# Tuning a minibinder against RNA polymerase subunit omega

The target was DNA-directed RNA polymerase subunit omega.

Target sequence: MNQPSLDILMKKADSRYTLVVATAKRARQITAGESSKLKHISNKPVTIALHEIGNDLITYQRLKSSQNK

Starting minibinder: SEENLSPGELIRRLRAVGLSDSTAQSMLNHPDISPSDVLDFVFALRELQRAGEPELYELYVEMIEKAIAEKDAEEAAKAAAAASH

Backbone model:
Amino acid sequence: MNQPSLDILMKKADSRYTLVVATAKRARQITAGESSKLKHISNKPVTIALHEIGNDLITYQRLKSSQNK
Amino acid sequence: SEENLSPGELIRRLRAVGLSDSTAQSMLNHPDISPSDVLDFVFALRELQRAGEPELYELYVEMIEKAIAEKDAEEAAKAAAAASH
């Protein structure tokens, strides 16, 4: 199983809350038909969303420190 | 049907997808956590259960529980700071 580690995922956002919200919102977007570079690894939206965050592929990492600067 | 769910219904849905009662109550009592976020969490956990992804399900549950604990600590610190002004 190629799942990202918790430690890696926690470094991808300003806070753990931002991380978990971003994952859920991205999963809804993918379920609604939005594209993802990682759709080939799984057909399961939350799985795709977690891997996107672990691989720095989505914009939620900008929420860490710079979104309003 | 999901637009106007009561706090009690939101708690029931969170517990049904495996979050602890204390975490569910913290989510609904925290001023910066919206019902929309709660429904998003329920959606994601339900999808992980349906997908048969037990390792990712447990990881995401742990991430949520830690995130809520951090948010509660932030709220407590914010309240203490406001009281000193």
């Amino acid at each position: 199983m190629n799942q990202p580690s918790l430690d890696i995922l926690m470094k991808k956002a300003d806070s753990r809350y931002t991380l978990v919200v971003a994952t859920a919102k991205r999963a809804r977007q993918i379920t609604a038909g939005e594209s993802s570079k990682l759709k080939h690894i799984s057909n399961k939206p939350v799985t795709i969303a977690l891997h996107e965050i672990g691989n720095d592929l989505i914009t939620y990492q900008r929420l860490k420190s710079s979104q309003n600067k | 049907s999901e637009e106007n769910l009561s706090p009690g219904e939101l708690i029931r849905r969170l517990r049904a997808v495996g979050l602890s009662d204390s975490t569910a109550q913290s989510m609904l009592n925290h001023p910066d956590i919206s019902p929309s976020d709660v429904l998003d969490f329920v959606f994601a956990l339900r999808e992980l259960q349906r997908a048969g992804e037990p390792e990712l399900y447990e990881l995401y549950v742990e991430m949520i529980e830690k995130a809520i604990a951090e948010k509660d600590a932030e709220e407590a610190a914010k309240a203490a700071a406001a009281a000193s002004h």

All structures and outcomes here were computed, and none was confirmed by experiment.

## 1. Leu39Gly

Leu39Gly, in the binder's third helix, made the modelled interaction stronger. Leucine had formed a hydrogen bond to target Arg28 through its backbone, so glycine could keep that bond without a side chain. The unchanged contact did not explain the gain. This mutant became the current lead.

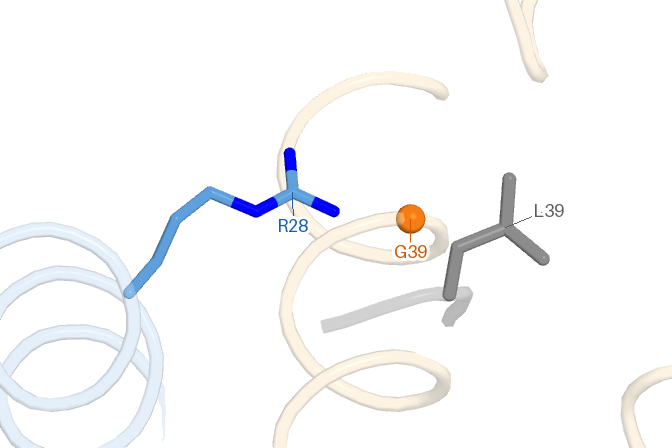
Leu39Gly beside target Arg28, with the old side chain in gray, the new residue in orange and the target in blue. These views use one predicted model apiece and draw its polar contacts as dashes; a bond that most other predictions lack is treated as absent in the text.

## 2. Phe43Ile/Lys66Gln

The Phe43Ile/Lys66Gln mutant was predicted to bind more weakly than the current lead and was dropped. Binder Phe43 had rested against target Arg28 and Thr31, whereas the shorter, branched isoleucine found no lasting contact. In the binder's fourth helix, Lys66 had leaned on target Arg16, but glutamine only grazed that area. Lost packing at either site could have been responsible.

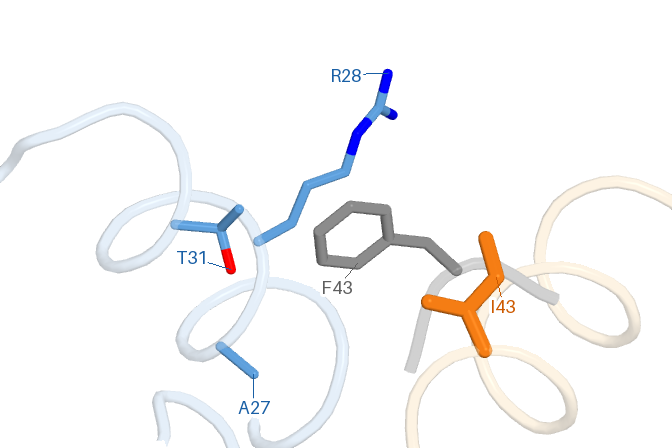
Phe43Ile with target Ala27, Arg28 and Thr31.

## 3. Glu47Leu/Leu59Trp

With Glu47Leu/Leu59Trp, the design was predicted to bind more tightly. Glu47, in the binder's third helix, had made no stable contact, while leucine settled against target Pro45. In the fourth helix, binder Leu59 had touched target Gln3, and the larger tryptophan instead reached target Met1, Leu9 and Leu50.

Both mutations brought nonpolar surfaces together, a plausible source of the gain, although their shares could not be separated. Both joined the current lead.

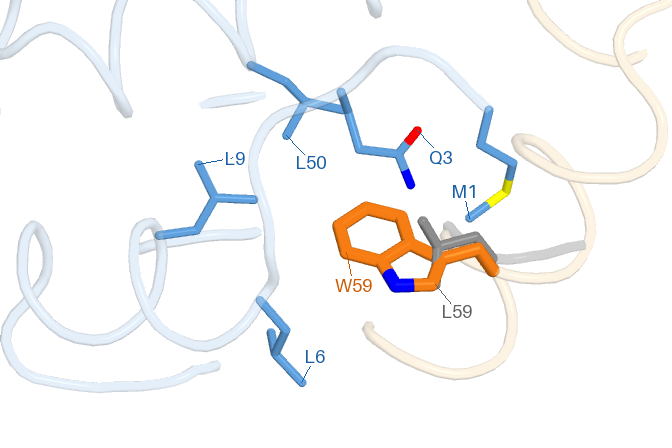
Leu59Trp among target Met1, Gln3, Leu6, Leu9 and Leu50.

## 4. Phe41Tyr/Lys66Trp

Phe41Tyr/Lys66Trp was far less likely to bind, by the model, and was discarded. In the current lead, binder Phe41 lay against target Tyr17, Val20 and Val21, and binder Lys66 against target Arg16. The mutant could not be placed reliably, so its contacts were unknown. A hydroxyl may have been costly to bury beside the valines, or tryptophan may have crowded the arginine.

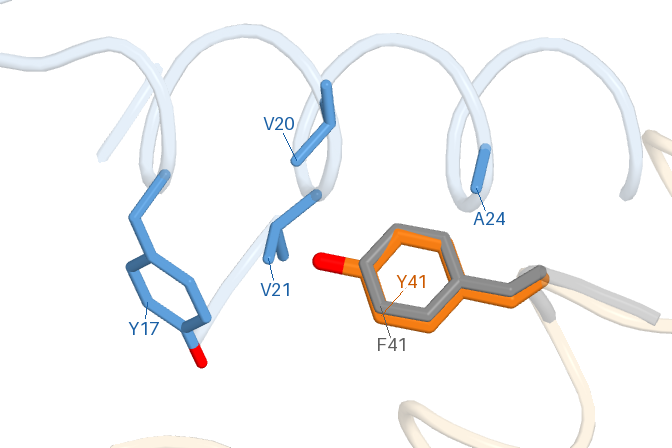
Phe41Tyr with target Tyr17, Val20, Val21 and Ala24.

## 5. Ile33Tyr/Asp40Gln/Leu47Ile/Trp59Val

The modelled interaction became much weaker with Ile33Tyr/Asp40Gln/Leu47Ile/Trp59Val, and the current lead stayed. Beforehand, the binder's loop residue Ile33 had touched target Tyr17, and binder Asp40 had formed salt bridges with target Lys25 and Arg28. The other mutations replaced the nonpolar side chains introduced in mutant 3, including a sharp cut in size at position 59. No trustworthy arrangement of the complex emerged, and no single mutation could be blamed.

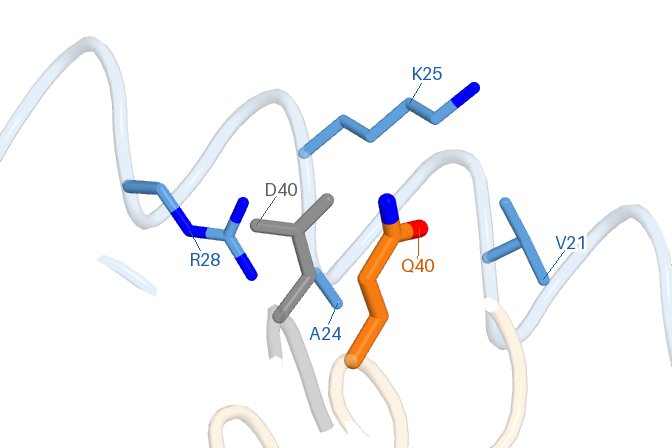
Asp40Gln with target Val21, Ala24, Lys25 and Arg28.

## 6. Leu48Tyr

Leu48Tyr weakened the modelled interaction and was not kept. Leucine, in the binder's third helix, had sat against target Val46. Tyrosine preserved that contact and added hydrogen bonds to target Thr47, including its backbone. Such bonds need not pay off, since polar groups must give up water to form them. That cost, or the bulk of the ring, may have outweighed the benefit.

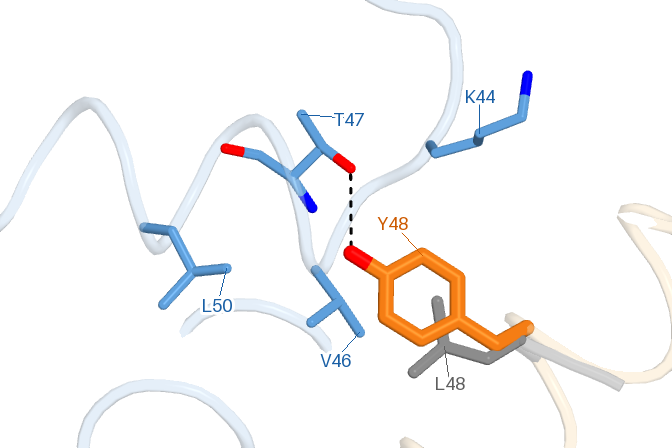
Leu48Tyr near target Lys44, Val46, Thr47 and Leu50.

## 7. Gln25Asn

Predicted binding was essentially unchanged by Gln25Asn. This position lay in the binder's second helix, where neither amide made a persistent contact with the target. Shortening the side chain presumably left the interface undisturbed, and the current lead kept its glutamine.

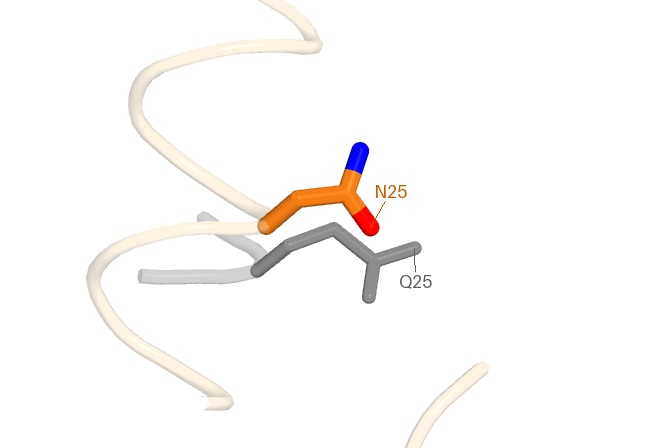
Gln25Asn, with no target residue near enough to be shown.

## 8. Asp37Glu/Phe41Leu/Glu53Leu/Glu70Asp

By the model, Asp37Glu/Phe41Leu/Glu53Leu/Glu70Asp was about as likely to bind as the current lead, which was retained. Binder Glu37 kept the hydrogen bond to target Tyr17 but switched its salt bridge from target Lys25 to Arg62. Binder Leu41 held on to target Val20 and Val21 while losing Tyr17. Binder Leu53 still touched target Lys44, and binder Asp70 still paired with target Arg16.

Elsewhere, binder Asp32 gained a salt bridge to target Arg62, and binder Met63 lost contact with target Leu19 and Val20. Gains and losses may have cancelled.

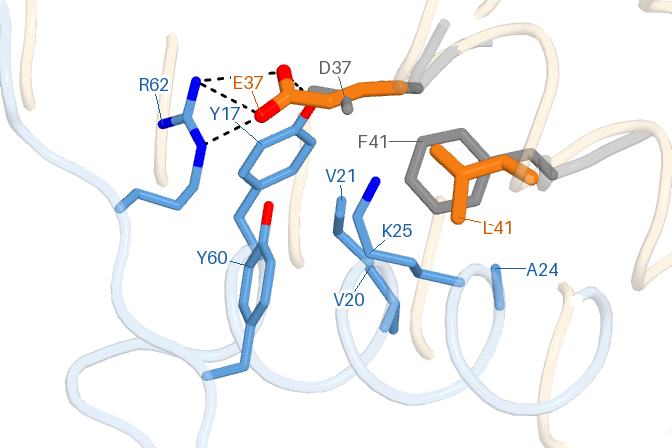
Asp37Glu and Phe41Leu with target residues including Tyr17, Val20, Val21, Lys25 and Arg62.

## 9. Ala44Trp

Ala44Trp was predicted to bind more weakly and was set aside. The small alanine in the binder's third helix had faced target Ala24. Tryptophan hydrogen-bonded to that residue's backbone and spread across target Ala27, Arg28, Pro45 and Val46 as well.

Its neighbors lost ground, however: binder Gly39 gave up its hydrogen bond to target Arg28, and binder Asp40 no longer nestled against target Ala24 and Lys25. The large ring probably disrupted a close fit between the helices.

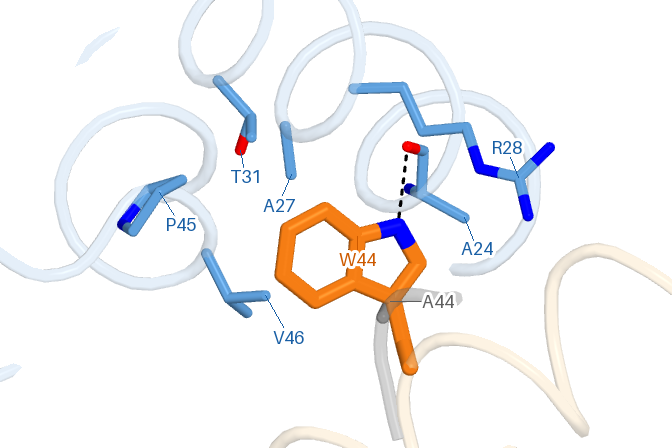
Ala44Trp among target Ala24, Ala27, Arg28, Thr31, Pro45 and Val46.

## 10. Ser36Lys/Ala44Pro

Ser36Lys/Ala44Pro made binding less likely, by the model, so neither mutation went forward. Binder Ser36 had only brushed target Lys25, and lysine made no lasting contact. Proline still met target Ala24, but binder Asp37 lost its contact with target Val21 and its salt bridge to Lys25. Proline lacks the backbone hydrogen that a helix relies on and may have distorted this one, or the new positive charge may have been repelled by target Lys25.

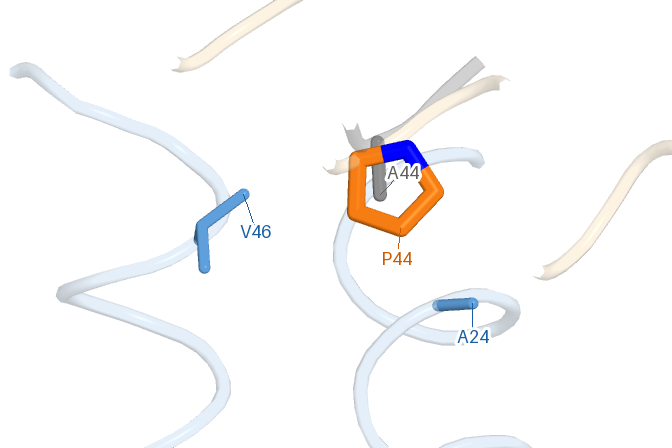
Ala44Pro beside target Ala24 and Val46.

## 11. Phe41Leu/Lys66Glu

The modelled interaction held steady with Phe41Leu/Lys66Glu, and the current lead stood. Binder Leu41 again kept target Val20 and Val21 but let go of Tyr17. Binder Glu66 stayed against target Arg16 and added a salt bridge to it. That attraction may have offset a small packing loss, or both changes may simply have mattered little.

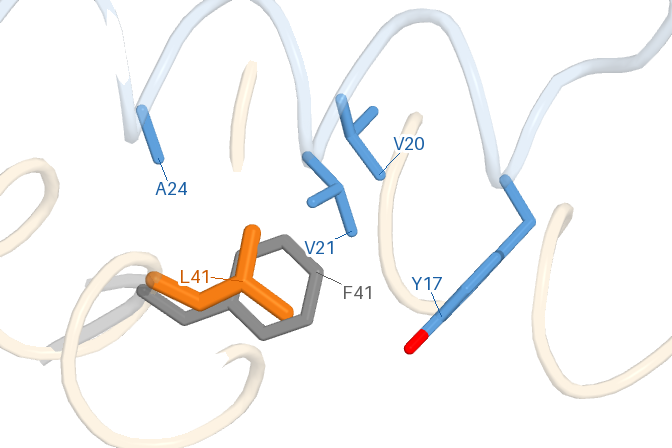
Phe41Leu with target Tyr17, Val20, Val21 and Ala24.

## 12. Asp40Thr

Asp40Thr made no real difference to predicted binding and was not adopted. Like aspartate, threonine fitted against target Ala24 and Lys25, but being neutral it gave up the salt bridges to target Lys25 and Arg28. This single mutation suggested that the charge was dispensable, perhaps because water competes well for charged groups near a protein's surface.

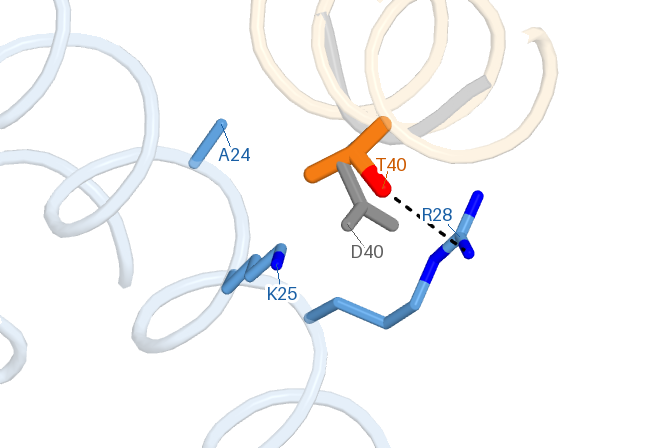
Asp40Thr beside target Ala24, Lys25 and Arg28.

## 13. Asp40Asn/Ala44Gly/Leu48Arg/Glu53Asp

The Asp40Asn/Ala44Gly/Leu48Arg/Glu53Asp mutant was predicted to bind far more weakly and was rejected. The original residues had contacted the target around Ala24, Lys25 and Arg28, and at Lys44 and Val46. The mutant's placement was too uncertain to reveal new contacts.

Given mutant 12, losing the charge at binder position 40 seemed an insufficient explanation. Glycine could have loosened the helix, and arginine would have brought a charge against the target's nonpolar Val46, but neither was tested alone.

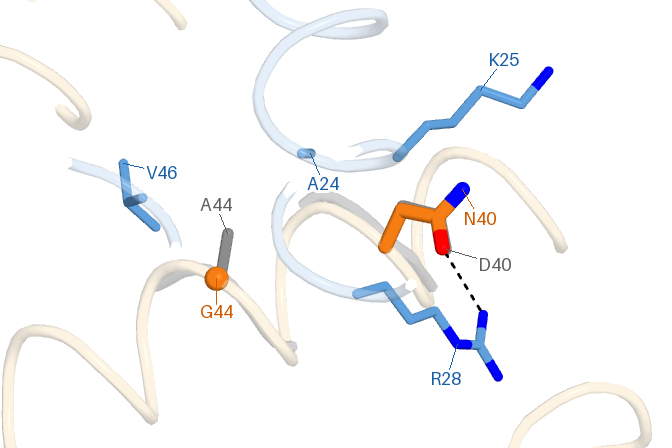
Asp40Asn and Ala44Gly with target Ala24, Lys25, Arg28 and Val46.

## 14. Leu47Phe

With Leu47Phe, the modelled interaction stayed about as strong, and leucine remained in the current lead. Phenylalanine covered target Pro45 just as leucine had. Meanwhile binder Phe41 picked up target Ala24, and binder Gly39 lost its hydrogen bond to target Arg28. The proline's surface apparently accepted either hydrophobic side chain, with no reward for extra size.

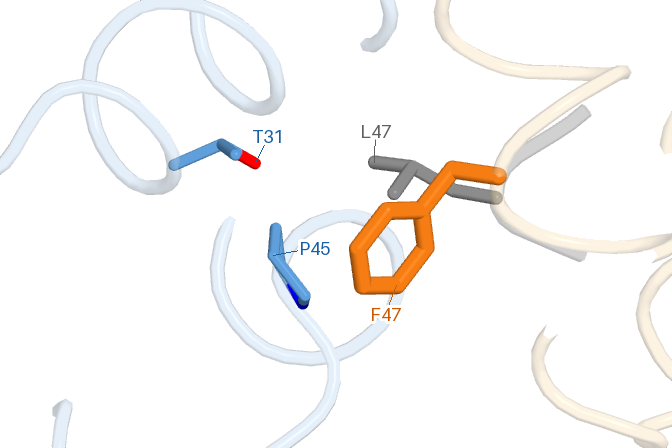
Leu47Phe near target Thr31 and Pro45.

## 15. Leu28Val/Phe41Leu/Glu53Gln/Ala67Gly

Leu28Val/Phe41Leu/Glu53Gln/Ala67Gly was predicted to bind more tightly and became the current lead. In the loop after the binder's third helix, Gln53 kept glutamate's contact with target Lys44 and added a hydrogen bond to target Thr47. Binder Leu41 retained target Val20 and Val21 but not Tyr17, and binder Gly67 only skimmed target Arg16 and Tyr17, where alanine had rested. Binder position 28 made no stable contact before or after.

Elsewhere, binder Glu2 formed a salt bridge with target Arg28, and binder Leu47 and Leu56 reached target Val46 and Leu50, respectively. Binder Gly39 lost its bond to target Arg28, and binder Met63 left target Leu19. The new contacts may have outweighed the losses, but no mutation could be credited individually.

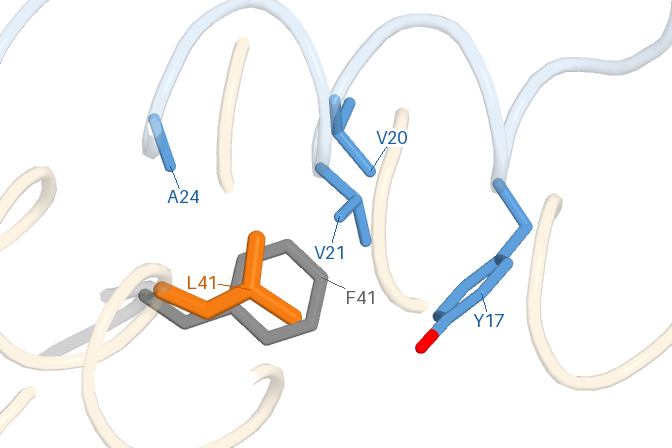
Phe41Leu facing target Tyr17, Val20, Val21 and Ala24.

## 16. Asp40Glu/Leu47His/Gln53Asn/Tyr60Thr

Asp40Glu/Leu47His/Gln53Asn/Tyr60Thr greatly weakened the modelled interaction and was abandoned. Tyr60, in the binder's fourth helix, had hydrogen-bonded to the target backbone at Val20 and Ala24 while lying against target Val20, Thr23 and Val46. The much shorter threonine scarcely reached Val20.

In addition, binder Asn53 lost the hydrogen bond to target Thr47, and binder His47 lost target Val46. Binder Glu40 gave up target Ala24 and the salt bridge to Lys25. Removing the tyrosine was a plausible major cause, though it was never isolated.

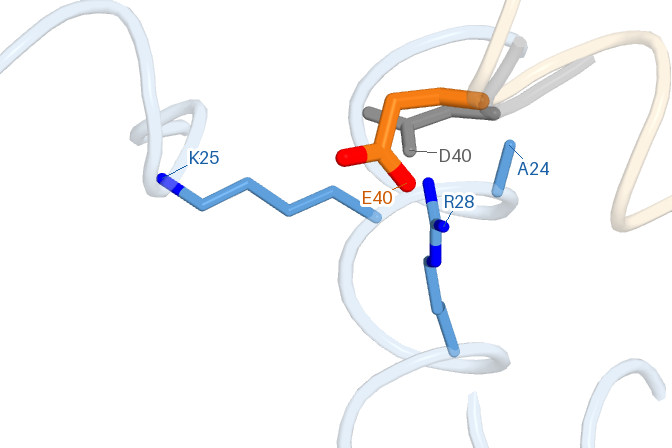
Asp40Glu with target Ala24, Lys25 and Arg28.

## 17. Glu55Met

Glu55Met left the design about equally likely to bind, by the model, and was not carried forward. Glutamate, in the binder's fourth helix, had touched target Met1, whereas methionine found no steady partner. Chain ends are often mobile, so that contact probably contributed little.

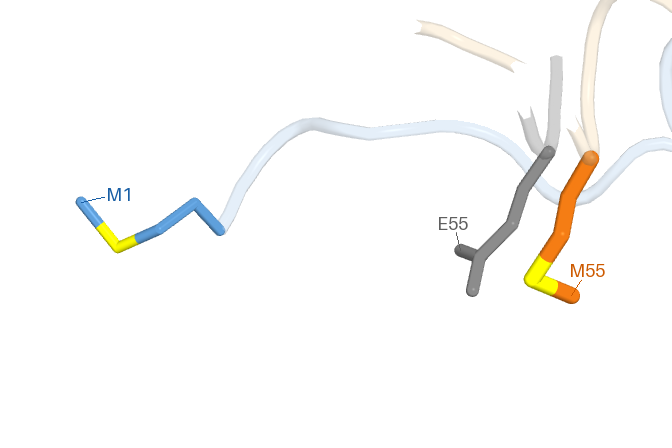
Glu55Met near target Met1.

## The final design

Mutant 15 was the best overall, carrying Leu28Val/Leu39Gly/Phe41Leu/Glu47Leu/Glu53Gln/Leu59Trp/Ala67Gly relative to the start. It was predicted to bind far more tightly than the starting minibinder, and its interface was modelled with confidence.

Final sequence: SEENLSPGELIRRLRAVGLSDSTAQSMVNHPDISPSDVGDLVFALRLLQRAGQPELYEWYVEMIEKGIAEKDAEEAAKAAAAASH

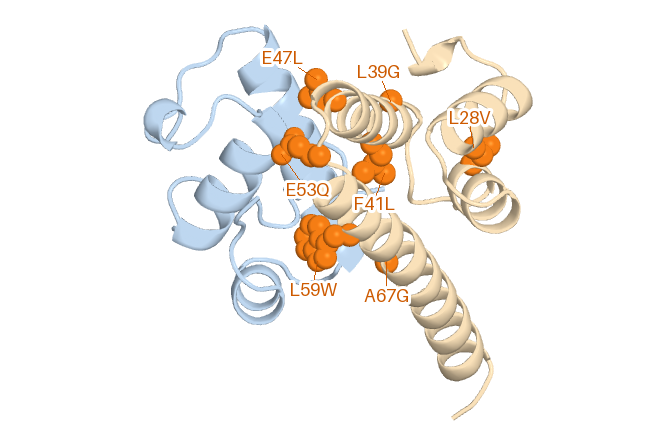
The final complex, with the target in pale blue, the binder in pale orange and side chains that differ from the start as orange spheres.

## What this target wants from a binder

The predictions favored a binder whose third and fourth helices covered the target's nonpolar surface. That meant leucine or phenylalanine at binder position 41 against target Val20 and Val21, and either of them at position 47 against target Pro45. Binder Leu48 suited target Val46, and the large binder Trp59 covered target Leu9 and Leu50. The best design also kept binder Phe43 against target Arg28 and Thr31, and binder Tyr60 bonded to the target backbone, though these were only ever replaced alongside other residues. Opposite target Ala24, a small alanine was preferred at binder position 44.

Around this core, the favored design placed polar partners: binder Asp37 at target Tyr17, binder Gln53 at target Thr47 and binder Glu70 at target Arg16. Not every charge pair mattered, since threonine served about as well as aspartate at binder position 40.

The predictions argued against tryptophan at binder position 44 and tyrosine at 48, despite the contacts they added. With less certainty, because the evidence came from combined mutations, they also disfavored proline or glycine at 44, tyrosine at 41, arginine at 48, and smaller replacements for the binder's aromatic residues at 43, 59 and 60.